Scientist: The surface this nanobody covers is a largely hydrophobic patch of helices and strands, with a few charged residues, on orotate phosphoribosyltransferase from Allobranchiibius.

The target sequence is: MEPDDLLSLMGARRGHFVFESGYHGDLWLDLDGMFAAPAQLASILNDLSRQIAAVGPDVVCGPMTGGALVAFAVATKLEVGFRWIYREQTPSGQGLFPYRYYLDAAGAELANQRVVVVDDVINAGSATRETLRLLREQHAIPVAVAALLTLGQAPEKLARDEGLDLVTLANAESPLWMPDHCPLCAADEPVTSA

The starting nanobody is: QVQLQESGGGLVQAGGSLRLSCAASGSSSRIFFAGWYRQAPGKEREFVAAIFLEVYTLYADSVKGRFTISRDNAKNTVYLQMNSLKPEDTAVYYCAVIPAVSSRDMYWGQGTQVTVSS

Backbone model:
Amino acid sequence: MEPDDLLSLMGARRGHFVFESGYHGDLWLDLDGMFAAPAQLASILNDLSRQIAAVGPDVVCGPMTGGALVAFAVATKLEVGFRWIYREQTPSGQGLFPYRYYLDAAGAELANQRVVVVDDVINAGSATRETLRLLREQHAIPVAVAALLTLGQAPEKLARDEGLDLVTLANAESPLWMPDHCPLCAADEPVTSA
Amino acid sequence: QVQLQESGGGLVQAGGSLRLSCAASGSSSRIFFAGWYRQAPGKEREFVAAIFLEVYTLYADSVKGRFTISRDNAKNTVYLQMNSLKPEDTAVYYCAVIPAVSSRDMYWGQGTQVTVSS
């Protein structure tokens, strides 16, 4: 699939954005809008499911929220197990991202199971890394990382560093900047409403 | 910031019913994921039920067929209908919400006590 076609489906906009992470960037995705009309996703979910089927997982696992939604759709289509992770801010956490991640307790057995980690969009890969850590703690066998869209080069590097295949429908550039290194701030570009 | 307020807990005899409510307020009026978890004394918090995409529901095996999760979009409220209650259902019940697909943060209520007497 061409990246621009997938980006259009995801309601992509270019501008000057400030994300919850504190980073600035120039690409906004309307994932809430995309998932509000899930029938429009049937073709891309079918494509992703076929590529994941070729890997041969017993379980698919995705981080809440978009990742878990995609993983659920894939698990339903492939008739495989489904698990998810979630996070919460720790009461004593004071850094930019003081989160603790948890694996749900209601899903398929994980010990010695082949697991594909599934997300809607992977950029920096923090949730993917935490998903892999939690799965390995349960003695699962991660075999691939999958997403509808990957941004930049970090997802491929993460998969390579973890010794896993990367399955993605498209890749697009989405630069991220710390506020004091943001070229859009330096050019006095006003922040775009998301 | 999402703030959650649970209500509807209490003491009930085995075989009875309770309906828990979780009202969401704050800067976001949308609920993309809502779930109920519970924690009995000396045990870890465990998943009970979840609803997402307004229609997809998941239940822990121990409550399947007895509990029903639902939501009222106009009131921004999530419900847990608990039927055929057992003493093993005794716990503090927590509501959890994720307000948007783009958010990964789960927000938690303070909990409501459910006690099922034999």

Colleague: Numbering runs sequentially along each chain, with no antibody scheme. Every structure here is a model, and every binding outcome is predicted from those models rather than measured.

Scientist: Nanobody Y56 rests against target F72, and S102 has a backbone hydrogen bond to target D32. Any binding penalty from Y56R+S102L?

Colleague: Yes, a predicted penalty, so the start remains the running best. The model finds no reliable placement, leaving no contacts to explain the loss.

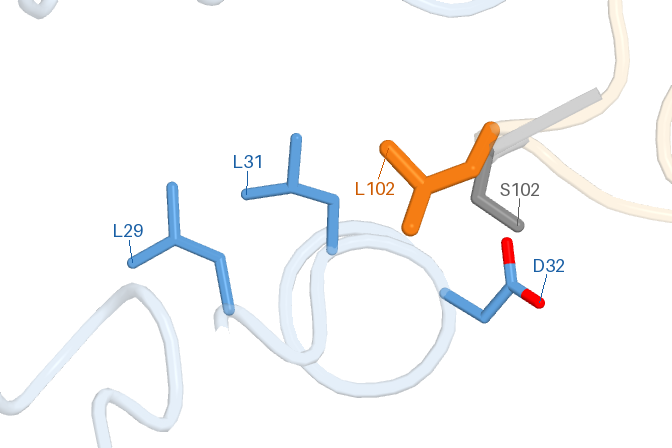
S102L is shown with the old side chain gray, the new one orange, and target L29, L31 and D32 blue. Here and below, any dashes link polar atoms that lie close in one sampled model; some don't hold up in repeat predictions, and the text doesn't count them.

Scientist: Nanobody F32 grazes target D32, while M106 touches target Y86 and bonds backbone to backbone with R87. Is F32I+M106F likely to gain or lose affinity?

Colleague: Likely to gain, and both carry forward. I32 brushes target T65 and L69, while F106 lies against M64 and Y86, without the R87 bond. A ring may cover that hydrophobic pair better, but neither substitution is isolated.

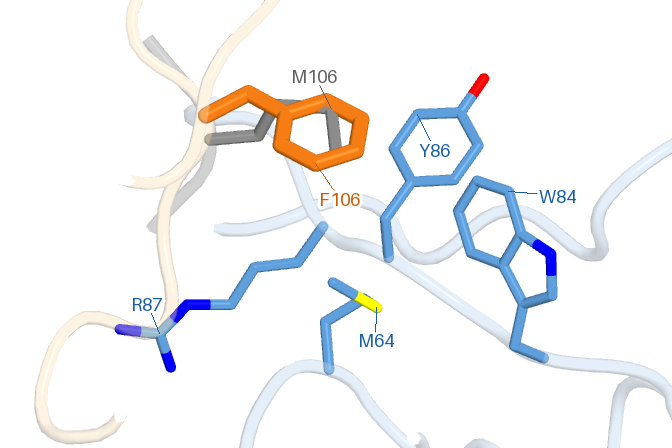
M106F is shown with target M64, W84, Y86 and R87.

Scientist: Nanobody F33 sits on target M64, Y59 skims target A106, and A100 skims target D32 and T65. If I introduce F33L+Y59W+A100N, does binding go down?

Colleague: Yes, it's predicted to drop, and none is kept. With no dependable pose, the cause stays unclear.

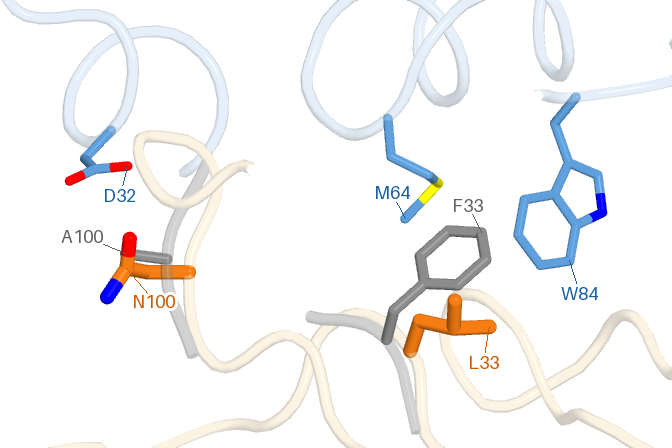
F33L and A100N are shown with target D32, M64 and W84.

Scientist: S103, in the nanobody's CDR3 loop, makes a backbone hydrogen bond to target T65. Tell me if S103D compromises binding.

Colleague: Yes, modelled binding is compromised, so serine stays. The bond survives, but the aspartate lies near target D32, suggesting repulsion between like charges in this pose. Some packing elsewhere also disappears, including nanobody Y37 against target Y86.

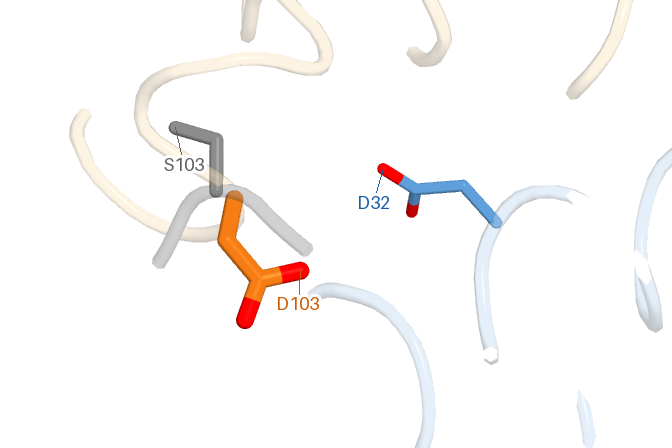
S103D is shown with target D32.

Scientist: L58, in CDR2, leans on target W84. Any penalty from L58F?

Colleague: None; it's a predicted bonus, and joins the running best. F58 reaches target F72, F82 and W84, so the larger ring probably suits this aromatic cluster. Nanobody A50 and F52 also pick up W84, though F52 leaves target L69 and F72.

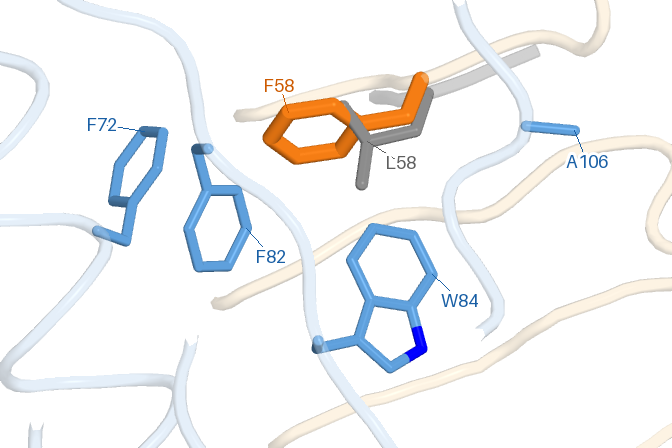
L58F is shown with target F72, F82, W84 and A106.

Scientist: Nanobody L53 touches target L69, and D105 forms a salt bridge with target R87. Assess which way affinity goes with L53F+D105L.

Colleague: Likely down, so both are dropped. The pose shifts, with F53 meeting target D32, F35, T65 and L69, and L105 meeting target R87, E88, Q89 and Y99. Trading a salt bridge for a greasy side chain among polar residues may be costly, though F53 could share the blame.

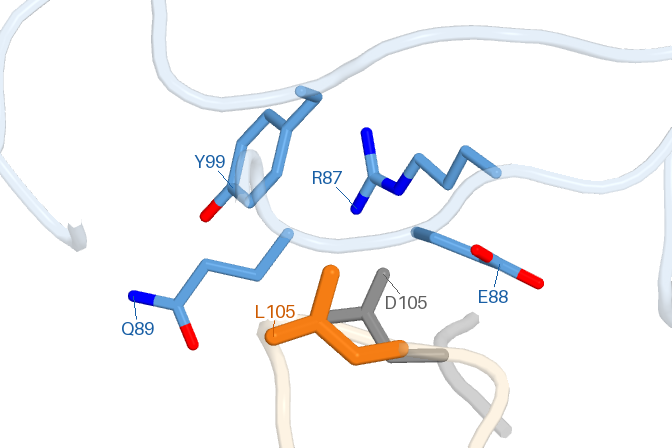
D105L is shown with target R87, E88, Q89 and Y99.

Scientist: A100, in CDR3, only grazes target D32 and T65. So with A100R, does binding go down?

Colleague: No, it's predicted to go up, and arginine is kept. R100 settles against target D32, which nanobody V101 stops packing against. Opposite charges plausibly help, although no salt bridge appears.

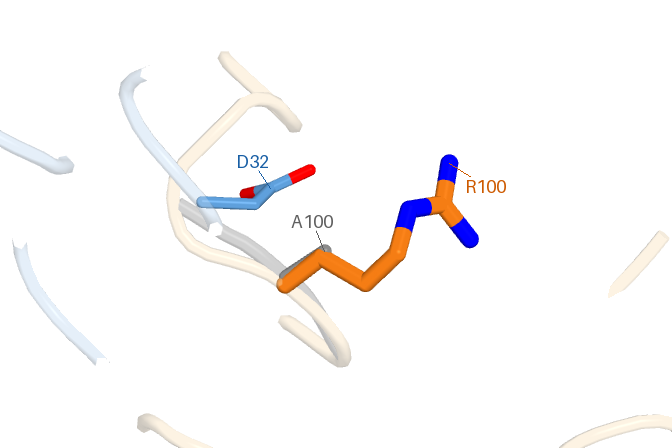
A100R is shown with target D32.

Scientist: Nanobody Y56 still covers target F72, and S102 hydrogen-bonds to target D32 through both backbone and side chain. Does Y56N+S102R compromise binding?

Colleague: Yes, in the prediction, so neither stays. N56 still touches F72, but R102 lies against target W28 without the D32 bonds. Losing the small serine or the tyrosine ring could explain both steps that replace this pair.

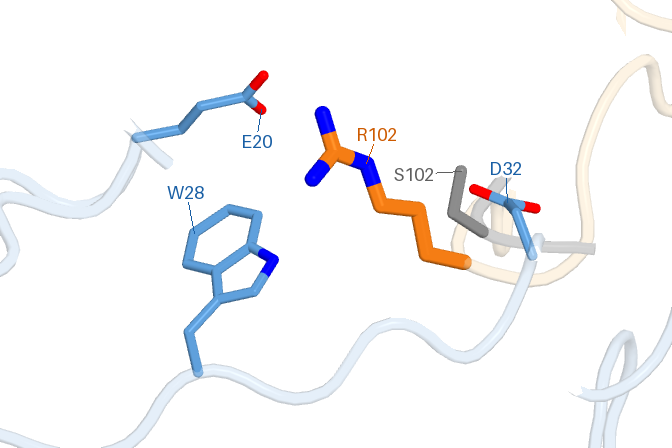
S102R is shown with target E20, W28 and D32.

Scientist: F52, in CDR2, now contacts target M64 and A68. Any penalty from F52Y?

Colleague: Yes, a large predicted one, and it's discarded. Y52 touches target M64 and L69, while nanobody I32 loses its packing with L69, and D105 with target R87. The added hydroxyl may be too bulky or too polar for this hydrophobic spot.

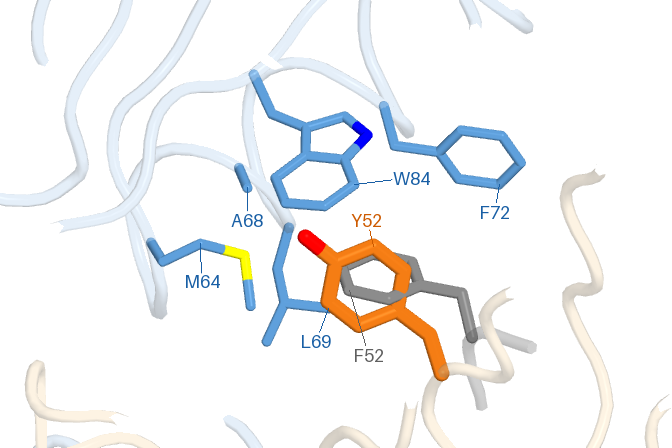
F52Y is shown with target M64, A68, L69, F72 and W84.

Scientist: Nanobody F33, F52 and F106 all meet target M64, and respectively touch W84, A68 and Y86. Would F33Y+F52L+F106V gain or lose affinity?

Colleague: It's likely to lose a great deal, so the running best stands. No trustworthy pose emerges. Changing so much around M64 may undo the packing, but no single substitution can be blamed.

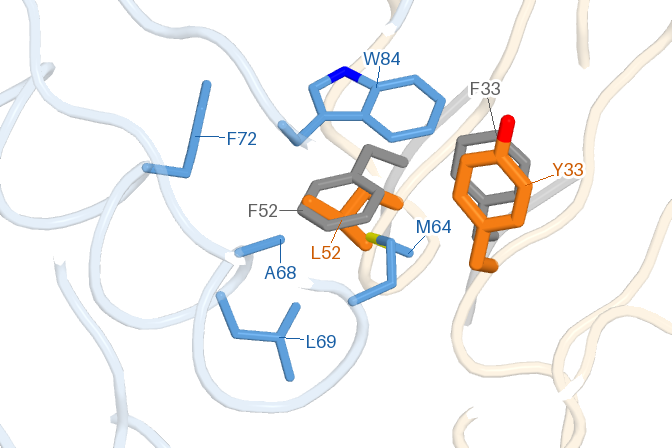
F52L and F33Y are shown with target M64, A68, L69, F72 and W84.

Scientist: Nanobody F58 lies against target F72, F82 and W84. If I introduce F58Y, does binding fall?

Colleague: Yes, computed binding falls, and phenylalanine stays. Y58 keeps W84 and reaches target A106, but leaves F72 and F82. The hydroxyl probably fits poorly among those rings.

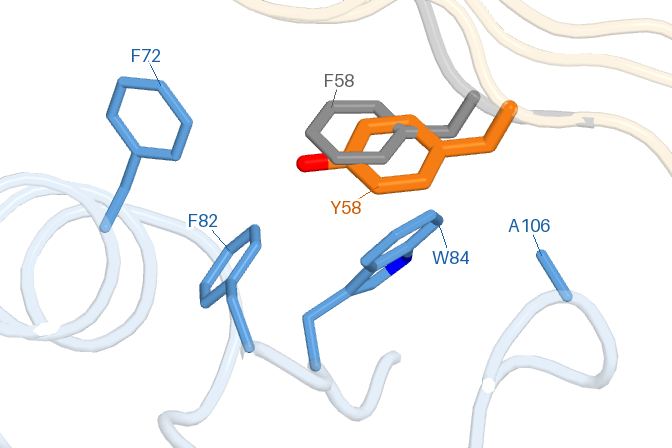
F58Y is shown with target F72, F82, W84 and A106.

Scientist: Nanobody I32, A50 and R104 touch target L69, W84 and R87, respectively. Tell me if I32F+A50Y+R104D compromises binding.

Colleague: Yes, severely in the model, and none is retained. F32 meets target T65 and L69, Y50 stays on W84, and D104 keeps R87 while hydrogen-bonding to the T65 backbone. However, nanobody F47, F58 and D105 lose packing with target W84, F72 and R87, respectively. The bulky Y50 may crowd its neighbours, though this step doesn't isolate it.

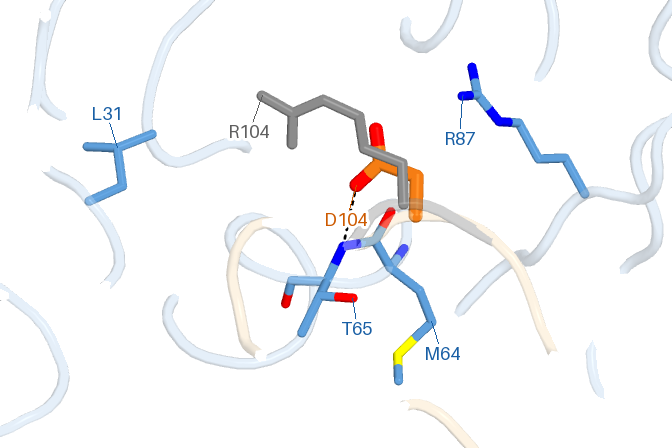
R104D is shown with target L31, M64, T65 and R87.

Scientist: Nanobody S103 still has its backbone bond to target T65. Any penalty from S103D on the current running best?

Colleague: None predicted, and no bonus either, so serine stays. The bond persists, and this time no close approach to target D32 appears. The earlier penalty may therefore depend on how the loop sits.

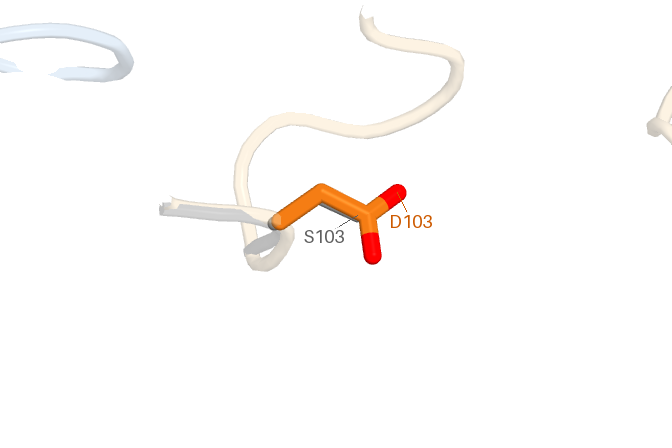
S103D is shown with no target residue close enough to draw.

Scientist: I98, in CDR3, contacts target M64 and T65. Is I98V likely to gain or lose affinity?

Colleague: Likely neither; affinity probably holds, and the running best is unchanged. V98 keeps T65 but gives up M64, suggesting that this position's contact with M64 adds little.

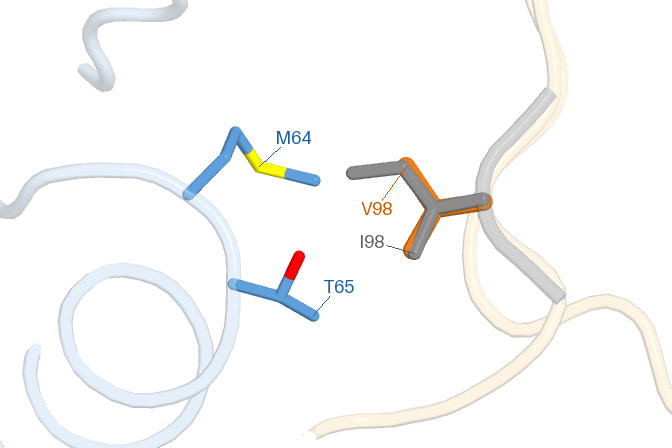
I98V is shown with target M64 and T65.

Scientist: Nanobody F52 remains against target M64 and A68. If I introduce F52L alone, does binding go down?

Colleague: No, it's expected to go up, and leucine carries forward. L52 contacts target L69 and F72 instead. A smaller, branched hydrophobe probably fits this helix better than either ring, a benefit that its partners in the earlier combination apparently mask.

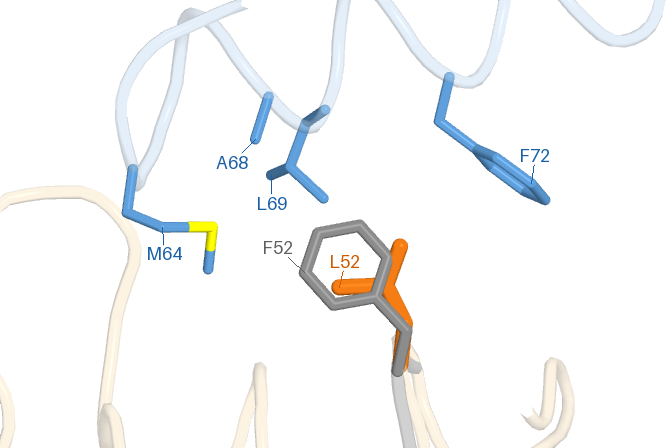
F52L is shown with target M64, A68, L69 and F72.

Scientist: Nanobody I31 and V55 have no lasting target contact, while I98 touches target M64 and T65. Does I31L+V55T+I98A compromise binding?

Colleague: It doesn't; predicted binding strengthens, and all are kept. L31 and T55 still lack steady contacts, and A98 touches T65. Nanobody I32 gains packing with T65, while V101 and S103 gain backbone-to-backbone bonds with target G66 and T65, respectively. Alanine may let CDR3 settle closer, but the credit can't be divided.

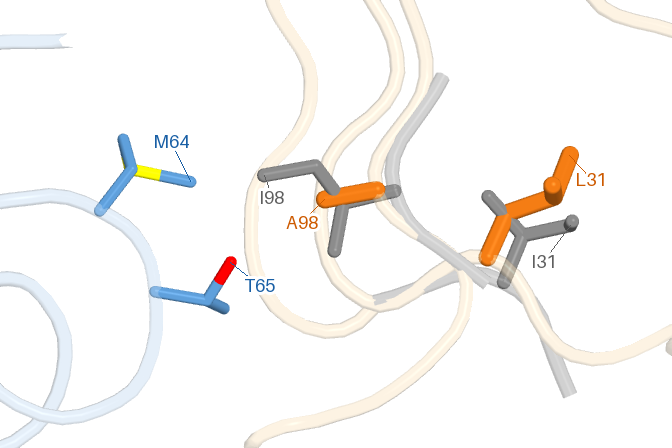
I98A and I31L are shown with target M64 and T65.

Scientist: Which design comes out best overall?

Colleague: That one, carrying I31L+F32I+F52L+V55T+L58F+I98A+A100R+M106F. It has a confidently modelled interface and is predicted to bind far better than the start.

Its sequence is: QVQLQESGGGLVQAGGSLRLSCAASGSSSRLIFAGWYRQAPGKEREFVAAILLETYTFYADSVKGRFTISRDNAKNTVYLQMNSLKPEDTAVYYCAVAPRVSSRDFYWGQGTQVTVSS

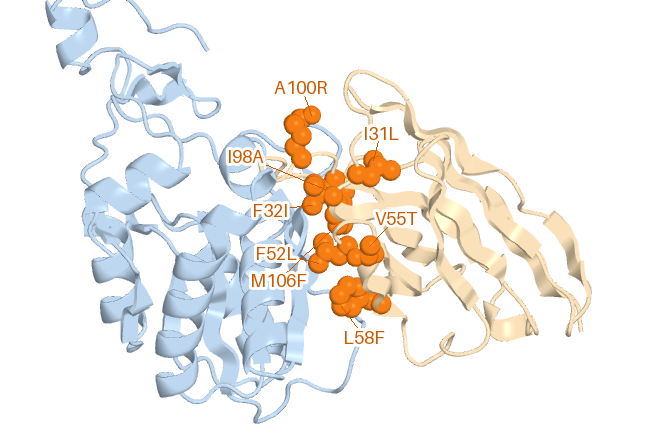
The final complex is shown with the target pale blue, the nanobody pale orange, and side chains that differ from the start as orange spheres.

Scientist: So what does this target want from a binder?

Colleague: The predictions favor hydrophobic side chains of matching shape: phenylalanine at nanobody 58 against target F72, F82 and W84, and leucine at 52 against target L69, F72 and F82. Nanobody F33 and F106 cover target M64, while framework Y37, F47 and W108 extend the cover across target W84 and Y86.

Among polar contacts, they favor arginine at nanobody 100 beside target D32. The best design also keeps S102 bonded to D32, salt bridges from nanobody D105 and R45 to target R87 and E88, and backbone bonds to target T65 and G66, with a small residue at nanobody 98.

They argue against tyrosine at nanobody 52 or 58, and aspartate at 103 is neutral at best. Less certainly, because those substitutions come in combinations, they discourage bulk at 50 and replacing F33, Y56, S102 or D105.